Researcher: The target is a leucine-rich repeat protein from Rotaria, annotated as disease resistance R13L4/SHOC-2-like. Its sequence, possibly a single domain, is: MFNSNLNWDGIPTKIKRAIETSLEHLDEHKFILNDTNIEFIDDYCWDLITCHLKQLLYMNMAHNKLKNLPSHISNLIHLKTLNLTNNHLEKLPPAIISLSHLRILKLGHNHLCSLPRSFGSLKSLEILDLTGNDLHEDSLTNDFFQLSNIYWM

The starting binder is a nanobody: QVQLQESGGGLVQAGGSLRLSCAKSGRGYIIFSMGWFRQAPGKEREFVAAITWSRGSTNYADSVKGRFTILRDKGMNTAYLQMNSLEPEDTAVYYCAAILKNPANRSVGKFWGQGTQVTVSS

This is the structural model for those sequences.
Amino acid sequence: MFNSNLNWDGIPTKIKRAIETSLEHLDEHKFILNDTNIEFIDDYCWDLITCHLKQLLYMNMAHNKLKNLPSHISNLIHLKTLNLTNNHLEKLPPAIISLSHLRILKLGHNHLCSLPRSFGSLKSLEILDLTGNDLHEDSLTNDFFQLSNIYWM
Amino acid sequence: QVQLQESGGGLVQAGGSLRLSCAKSGRGYIIFSMGWFRQAPGKEREFVAAITWSRGSTNYADSVKGRFTILRDKGMNTAYLQMNSLEPEDTAVYYCAAILKNPANRSVGKFWGQGTQVTVSS
Repeated sequence: MFNSNLNWDGIPTKIKRAIETSLEHLDEHKFILNDTNIEFIDDYCWDLITCHLKQLLYMNMAHNKLKNLPSHISNLIHLKTLNLTNNHLEKLPPAIISLSHLRILKLGHNHLCSLPRSFGSLKSLEILDLTGNDLHEDSLTNDFFQLSNIYWM
Repeated sequence: QVQLQESGGGLVQAGGSLRLSCAKSGRGYIIFSMGWFRQAPGKEREFVAAITWSRGSTNYADSVKGRFTILRDKGMNTAYLQMNSLEPEDTAVYYCAAILKNPANRSVGKFWGQGTQVTVSS
């Protein structure tokens, strides 16, 4: 309704509603798509999100079945909070390090066995949750230790 | 209960040496890495050195390269920071830190020691 010029053909209802809700409340800079059993978000949906919601500060996609997070995430350059708790992620895209304003990153209860190189360059990071993943001694890079102001969950 | 037990600080003349130790106590946690930060009065806490536990890969702040050496003893769950050619600018509280995994709930976190004072007189 609020963006009648958008092509909604083929967009899953749950994703359409999340985008519409964010557009109705643009001044809140939030995208919420948690607890919806979504297994993937295709490139067109990501293009809609990153083109029309590029001022997002908060993204919650917790409690879904996502196996991947595409490089489109780097287009959300203002993002401060990203919640991906309880998904099926096996890796993070290297592009995630471009989120230079990211303060809260919740990745608990996924299947991560490594983190991208240069993950320590996320210097704004204040809260990081890696609980319940498949990390081992070799999963962390040398620069990860330098993240001095992190409160772990 | 996990603790990082620090020792080795103190007062030393410029040009001298000190060796800091940091031992992880407590059962059940896996060490991923250990290292040191330092904080001088009125300044932000800054990274000094770190070592990965499995591979022993090291990383150093530019201000201490060539003068400080970080080592680990996996059997003692202990890291050591050998500080040579100390300068008055190295005066700070040195805080050991460790990245640890609790295998029971698979949590990963950073743990901090209480800090130890290093004072380098001119």

How does it sit?

Modeller: It covers the target from T131 to W152. The binder's CDR1 and CDR2 meet the target's acidic E137 and D138, while CDR3 runs from the G132 loop to F144, F145 and W152. The binder's framework residues F37 and F47 also lie against target F145. Numbering is sequential along each chain, with no antibody scheme. All structures and binding outcomes here are computed predictions, not measurements.

Researcher: One variant changes the binder's F to L at position 32 and T to S at position 52. F32, in CDR1, rests against target L135, H136, E137 and L140, while T52, in CDR2, grazes N142. How does binding shift, if at all?

Modeller: It shifts downward in the prediction. L32 keeps only target E137 and L140, and S52 has no steady partner. Leucine probably covers less surface than the ring, though either substitution could be responsible. The starting design remains the baseline.

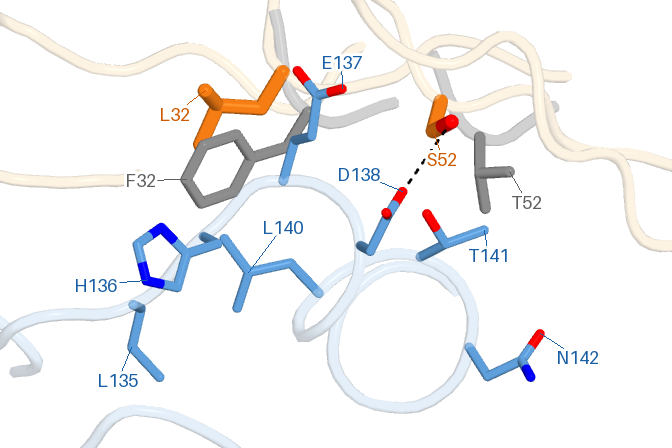
F to L at position 32 and T to S at position 52 near target L135, E137, L140 and N142, with old side chains gray, new ones orange and target residues blue. Each close-up shows one of several predicted models, with close polar atoms joined by dashes; a bond that most other predictions lack is treated as absent in the text.

Researcher: Take S to M at position 33 in CDR1, with G to R at position 109 in CDR3. S33 only brushes target F145, and G109 brushes W152. Which direction does affinity move?

Modeller: Upward, as modelled, so both substitutions enter the baseline. M33 settles against target L140, N142, F144 and F145, while R109 skims W152 and M153. Methionine plausibly fills a largely hydrophobic space that serine leaves open, but its share of the gain isn't isolated.

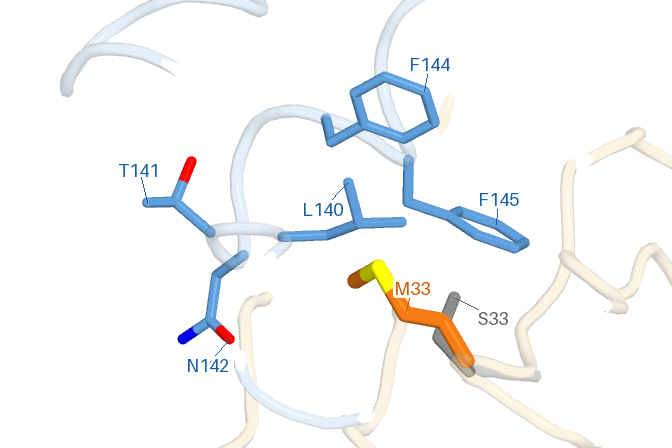
S to M at position 33, with target L140, N142, F144 and F145.

Researcher: Verdict on G to H at position 35, with I to L at position 99? G35, in CDR1, lightly touches target F145, and I99, in CDR3, lies against F144 and F145.

Modeller: Strongly detrimental to predicted binding, so the baseline stands. The variant has no reliable placement on the target, which leaves no contacts to interpret. Crowding near target F145 is one possibility.

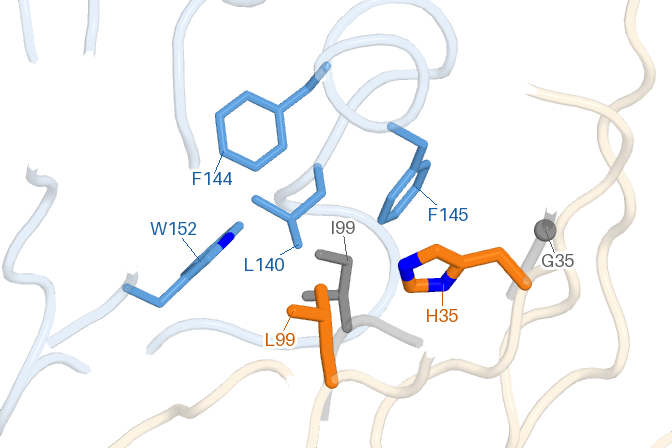
I to L at position 99 and G to H at position 35, with target F144 and F145.

Researcher: S54, in CDR2, sits against target E137. I'd welcome your opinion on whether S to R at position 54 pushes affinity up or down.

Modeller: Neither direction, the prediction suggests, and serine stays. R54 forms salt bridges with target E137 and D138. The cost of desolvating the charges and restraining a long side chain may cancel their benefit.

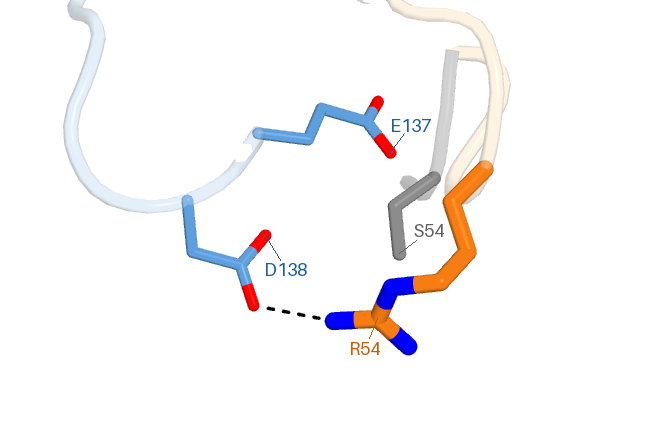
S to R at position 54, with target E137 and D138.

Researcher: Consider I to L at position 31 with S to G at position 107. I31, in CDR1, grazes target E137, and S107, in CDR3, rests on T131. True or false: this variant no longer binds as well as the baseline.

Modeller: False; it is predicted to bind better, and both substitutions carry forward. L31 has no stable contact, and G107 only skims target L130 to G132. Elsewhere, the binder's W53 and S54 gain hydrogen bonds to target E137, while I30 loses touch with it. The loops may be settling differently, but neither substitution can be credited alone.

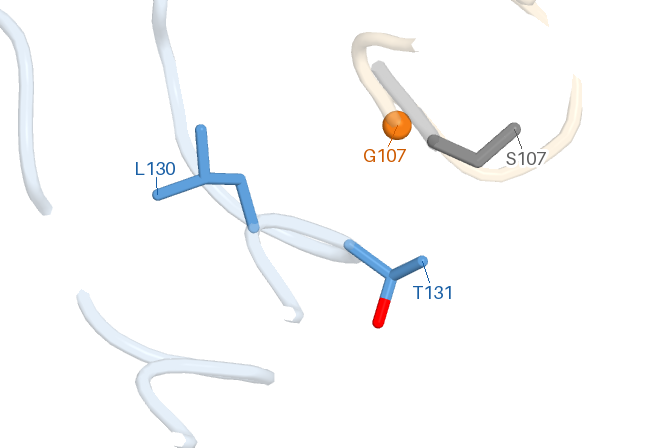
S to G at position 107, with target L130 and T131.

Researcher: Now G to M at position 35, with R to N at position 106. G35 brushes target F145. R106, in CDR3, lies along target G132 and N133, hydrogen bonds to their backbone and forms a salt bridge with D134. Would binding suffer?

Modeller: Yes, predicted binding would suffer badly, so neither is kept. N106 holds only target G132, through packing and a backbone hydrogen bond. M35 reaches target F145, but the binder's A97 and I99 lose it. Both the missing salt bridge and the displaced packing could contribute.

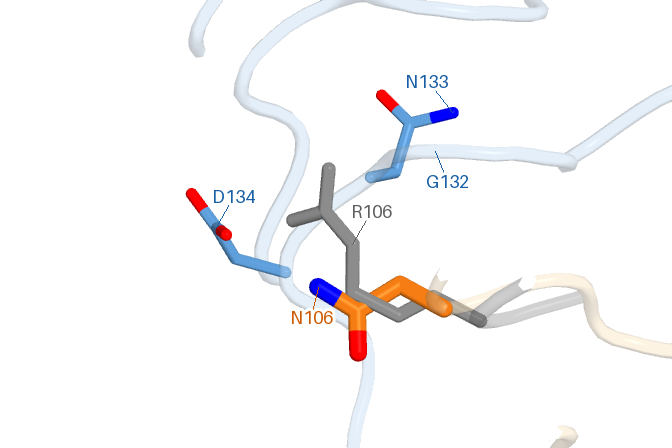
R to N at position 106, with target G132, N133 and D134.

Researcher: What about R to G at position 106 alone, where arginine grips that target loop from G132 to D134? How does binding shift?

Modeller: It shifts sharply downward in the prediction, and arginine stays. G106 merely brushes target L130 to G132, without the hydrogen bonds or salt bridge. This suggests that the arginine side chain anchors CDR3, although glycine may also loosen the binder's loop.

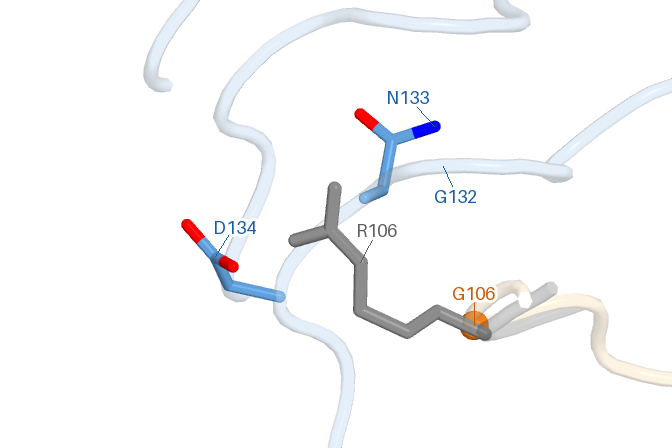
R to G at position 106, with target G132, N133 and D134.

Researcher: Another variant pairs T to A at position 52 with R to Y at position 106. T52 grazes target E137 and N142, and R106 has its loop contacts. Which way does affinity move?

Modeller: Far downward, as computed, leaving the baseline unchanged. A52 just touches target E137, and Y106 makes only glancing contact with L130 to N133. A neutral ring cannot replace the charge pairing with target D134, which likely matters, though the alanine may contribute too.

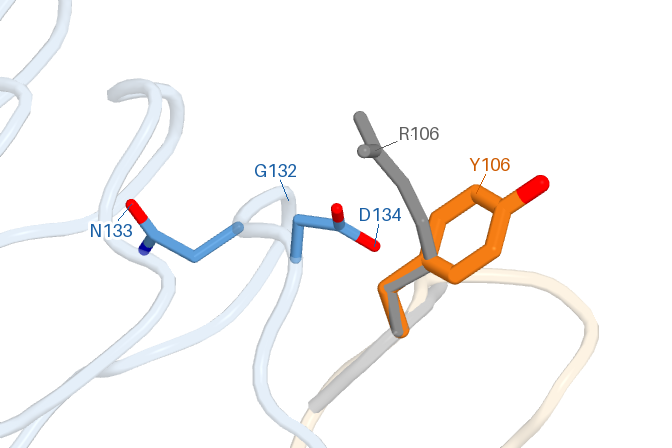
R to Y at position 106, with target G132, N133 and D134.

Researcher: In the present baseline, S54 hydrogen bonds to target E137 through both backbone and side chain. Verdict on S to R at position 54 in this setting?

Modeller: Neutral for predicted binding, so serine remains. R54 keeps the backbone hydrogen bond but forms no salt bridge this time. The position seems fairly indifferent to its side chain.

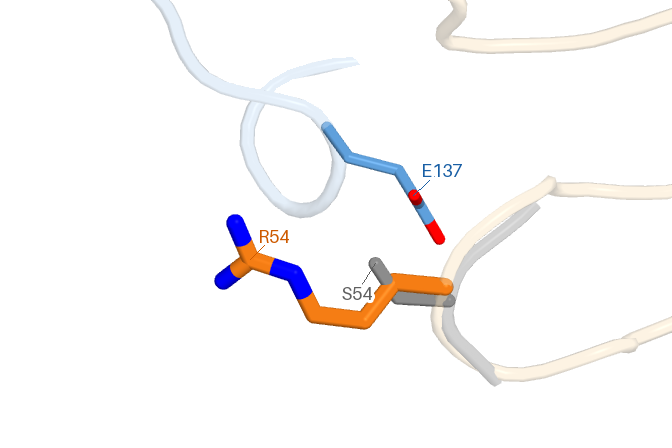
S to R at position 54, with target E137.

Researcher: N59, in CDR2, lightly touches target N142 and Q146, and I99 lies against F144 and F145. In your opinion, does N to H at position 59, with I to Y at position 99, push affinity up or down?

Modeller: Down, by a large predicted margin, and neither is adopted. No dependable bound arrangement emerges. Tyrosine may be too bulky beside the target's phenylalanines, but its effect can't be separated from the histidine's.

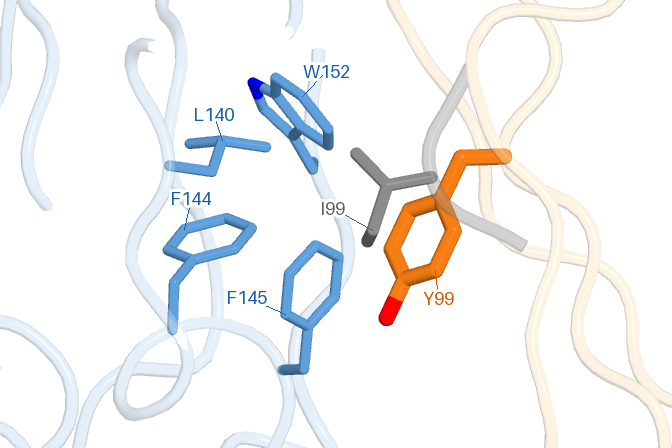
I to Y at position 99, with target L140, F144, F145 and W152.

Researcher: A97, at the base of CDR3, touches target F145. True or false: with A to F at position 97, the binder no longer binds as well as the baseline.

Modeller: True, it is expected to bind far less well, so alanine stays. The binder's position on the target becomes uncertain. My inference is that the added ring needs space that target F145 occupies.

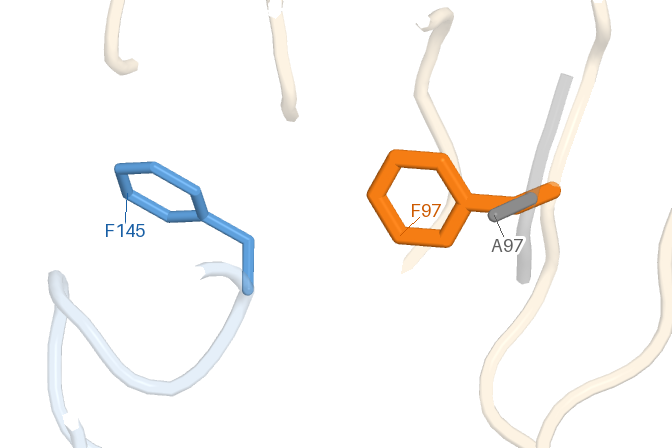
A to F at position 97, with target F145.

Researcher: If R to L at position 106 were made, replacing the arginine that reaches target G132, N133 and D134, would binding suffer?

Modeller: Yes, predicted binding would suffer, though less than with glycine, and the baseline holds. L106 still leans on target G132 but loses the polar bonds. A hydrocarbon side chain apparently does only part of arginine's job.

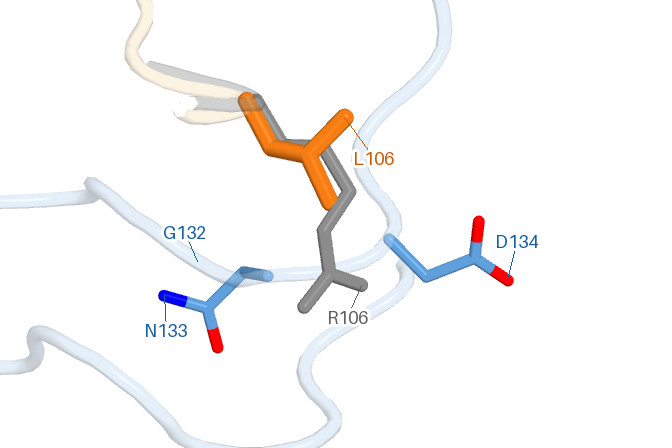
R to L at position 106, with target G132, N133 and D134.

Researcher: How does binding shift with A to V at position 97, where alanine meets target F145?

Modeller: It shifts downward in the model, so alanine is retained. V97 still touches target F145, so the contacts alone don't explain the loss. Even a small branched side chain may be a tight fit.

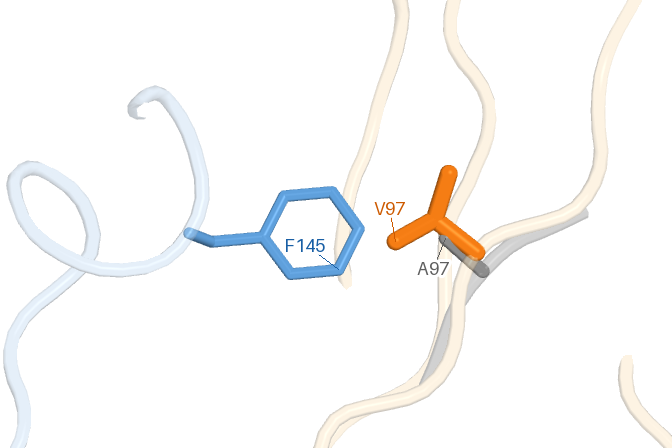
A to V at position 97, with target F145.

Researcher: K110, in CDR3, hydrogen bonds to the backbone of target F145 and L147 and lies against W152. Which direction does affinity move with K to I at position 110?

Modeller: Strongly upward in the prediction, and this variant becomes the baseline. I110 gives up the hydrogen bonds and nestles against target F144, F145 and W152. The binder's F37 and F47 shed some contacts as well. Isoleucine probably suits this aromatic patch because it buries nonpolar surface without bringing a charge along.

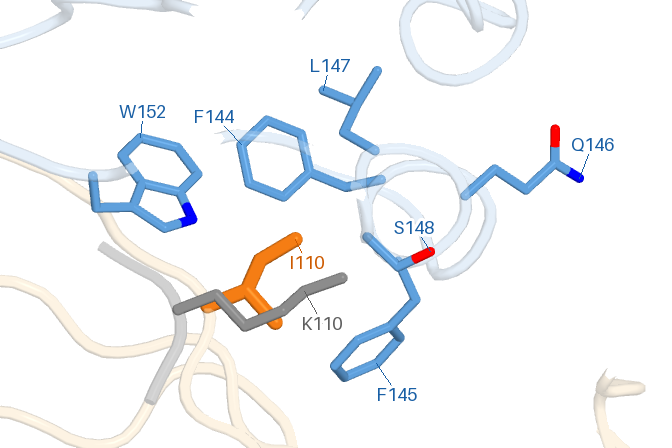
K to I at position 110, with target F144, F145, L147 and W152.

Researcher: Verdict on A to Y at position 97, with alanine still against target F145?

Modeller: Very detrimental, as modelled, and it isn't kept. Y97 hardly touches target F145. The binder's F32 loses target L135, and M33 loses T141 and N142. As with phenylalanine and valine, the extra bulk seems to fit poorly.

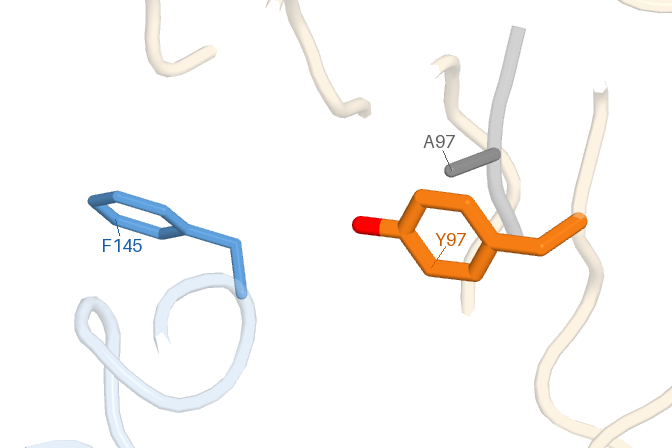
A to Y at position 97, with target F145.

Researcher: Take S to W at position 54 with K to L at position 101. S54 hydrogen bonds to target E137, and K101, in CDR3, to the backbone of L135. Would you say affinity goes up or down?

Modeller: Neither, it seems from the prediction, so the baseline stays. W54 keeps the backbone hydrogen bond and rests against target E137, while L101 finds no steady partner. Both positions may be tolerant, or a gain may offset a loss.

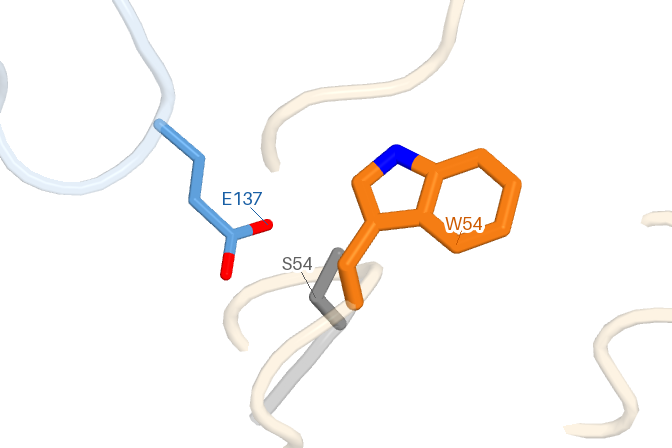
S to W at position 54, with target E137.

Researcher: Which design comes out best overall?

Modeller: The one carrying I to L at position 31, S to M at 33, S to G at 107, G to R at 109 and K to I at 110. It has a confidently modelled interface and is predicted to bind far better than the start.

Its sequence is: QVQLQESGGGLVQAGGSLRLSCAKSGRGYILFMMGWFRQAPGKEREFVAAITWSRGSTNYADSVKGRFTILRDKGMNTAYLQMNSLEPEDTAVYYCAAILKNPANRGVRIFWGQGTQVTVSS

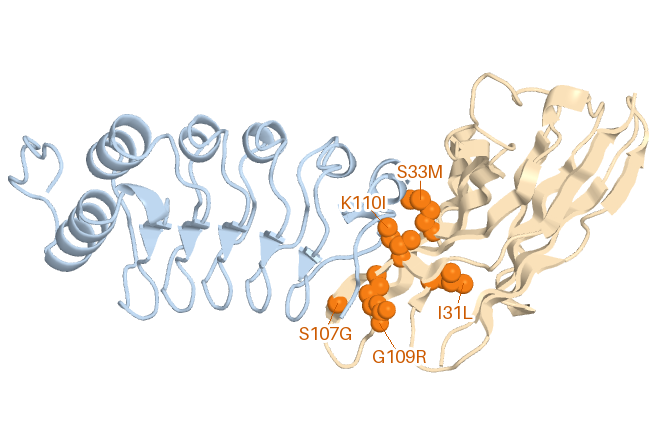
The whole final complex, with the target pale blue, the binder pale orange and the side chains that differ from the start as orange spheres.

Researcher: What does this target want from a binder?

Modeller: The predictions favor close hydrophobic packing around the target's L140, F144, F145 and W152. On the binder, that means isoleucine at 110, the clearest single gain, and a small alanine at 97. The binder's F32, M33, G35 and I99 also belong to the favored arrangement, though they are only ever changed alongside another position.

At the target's G132 to D134 loop, the predictions favor arginine at binder position 106, which supplies hydrogen bonds and a salt bridge together. Near target E137 and D138, the binder's R55 provides a charge partner, and a second arginine at 54 brings no predicted gain.

The things to avoid are extra bulk at 97, loss of the arginine at 106 and, more tentatively, large side chains at 35 or reshaping at 99.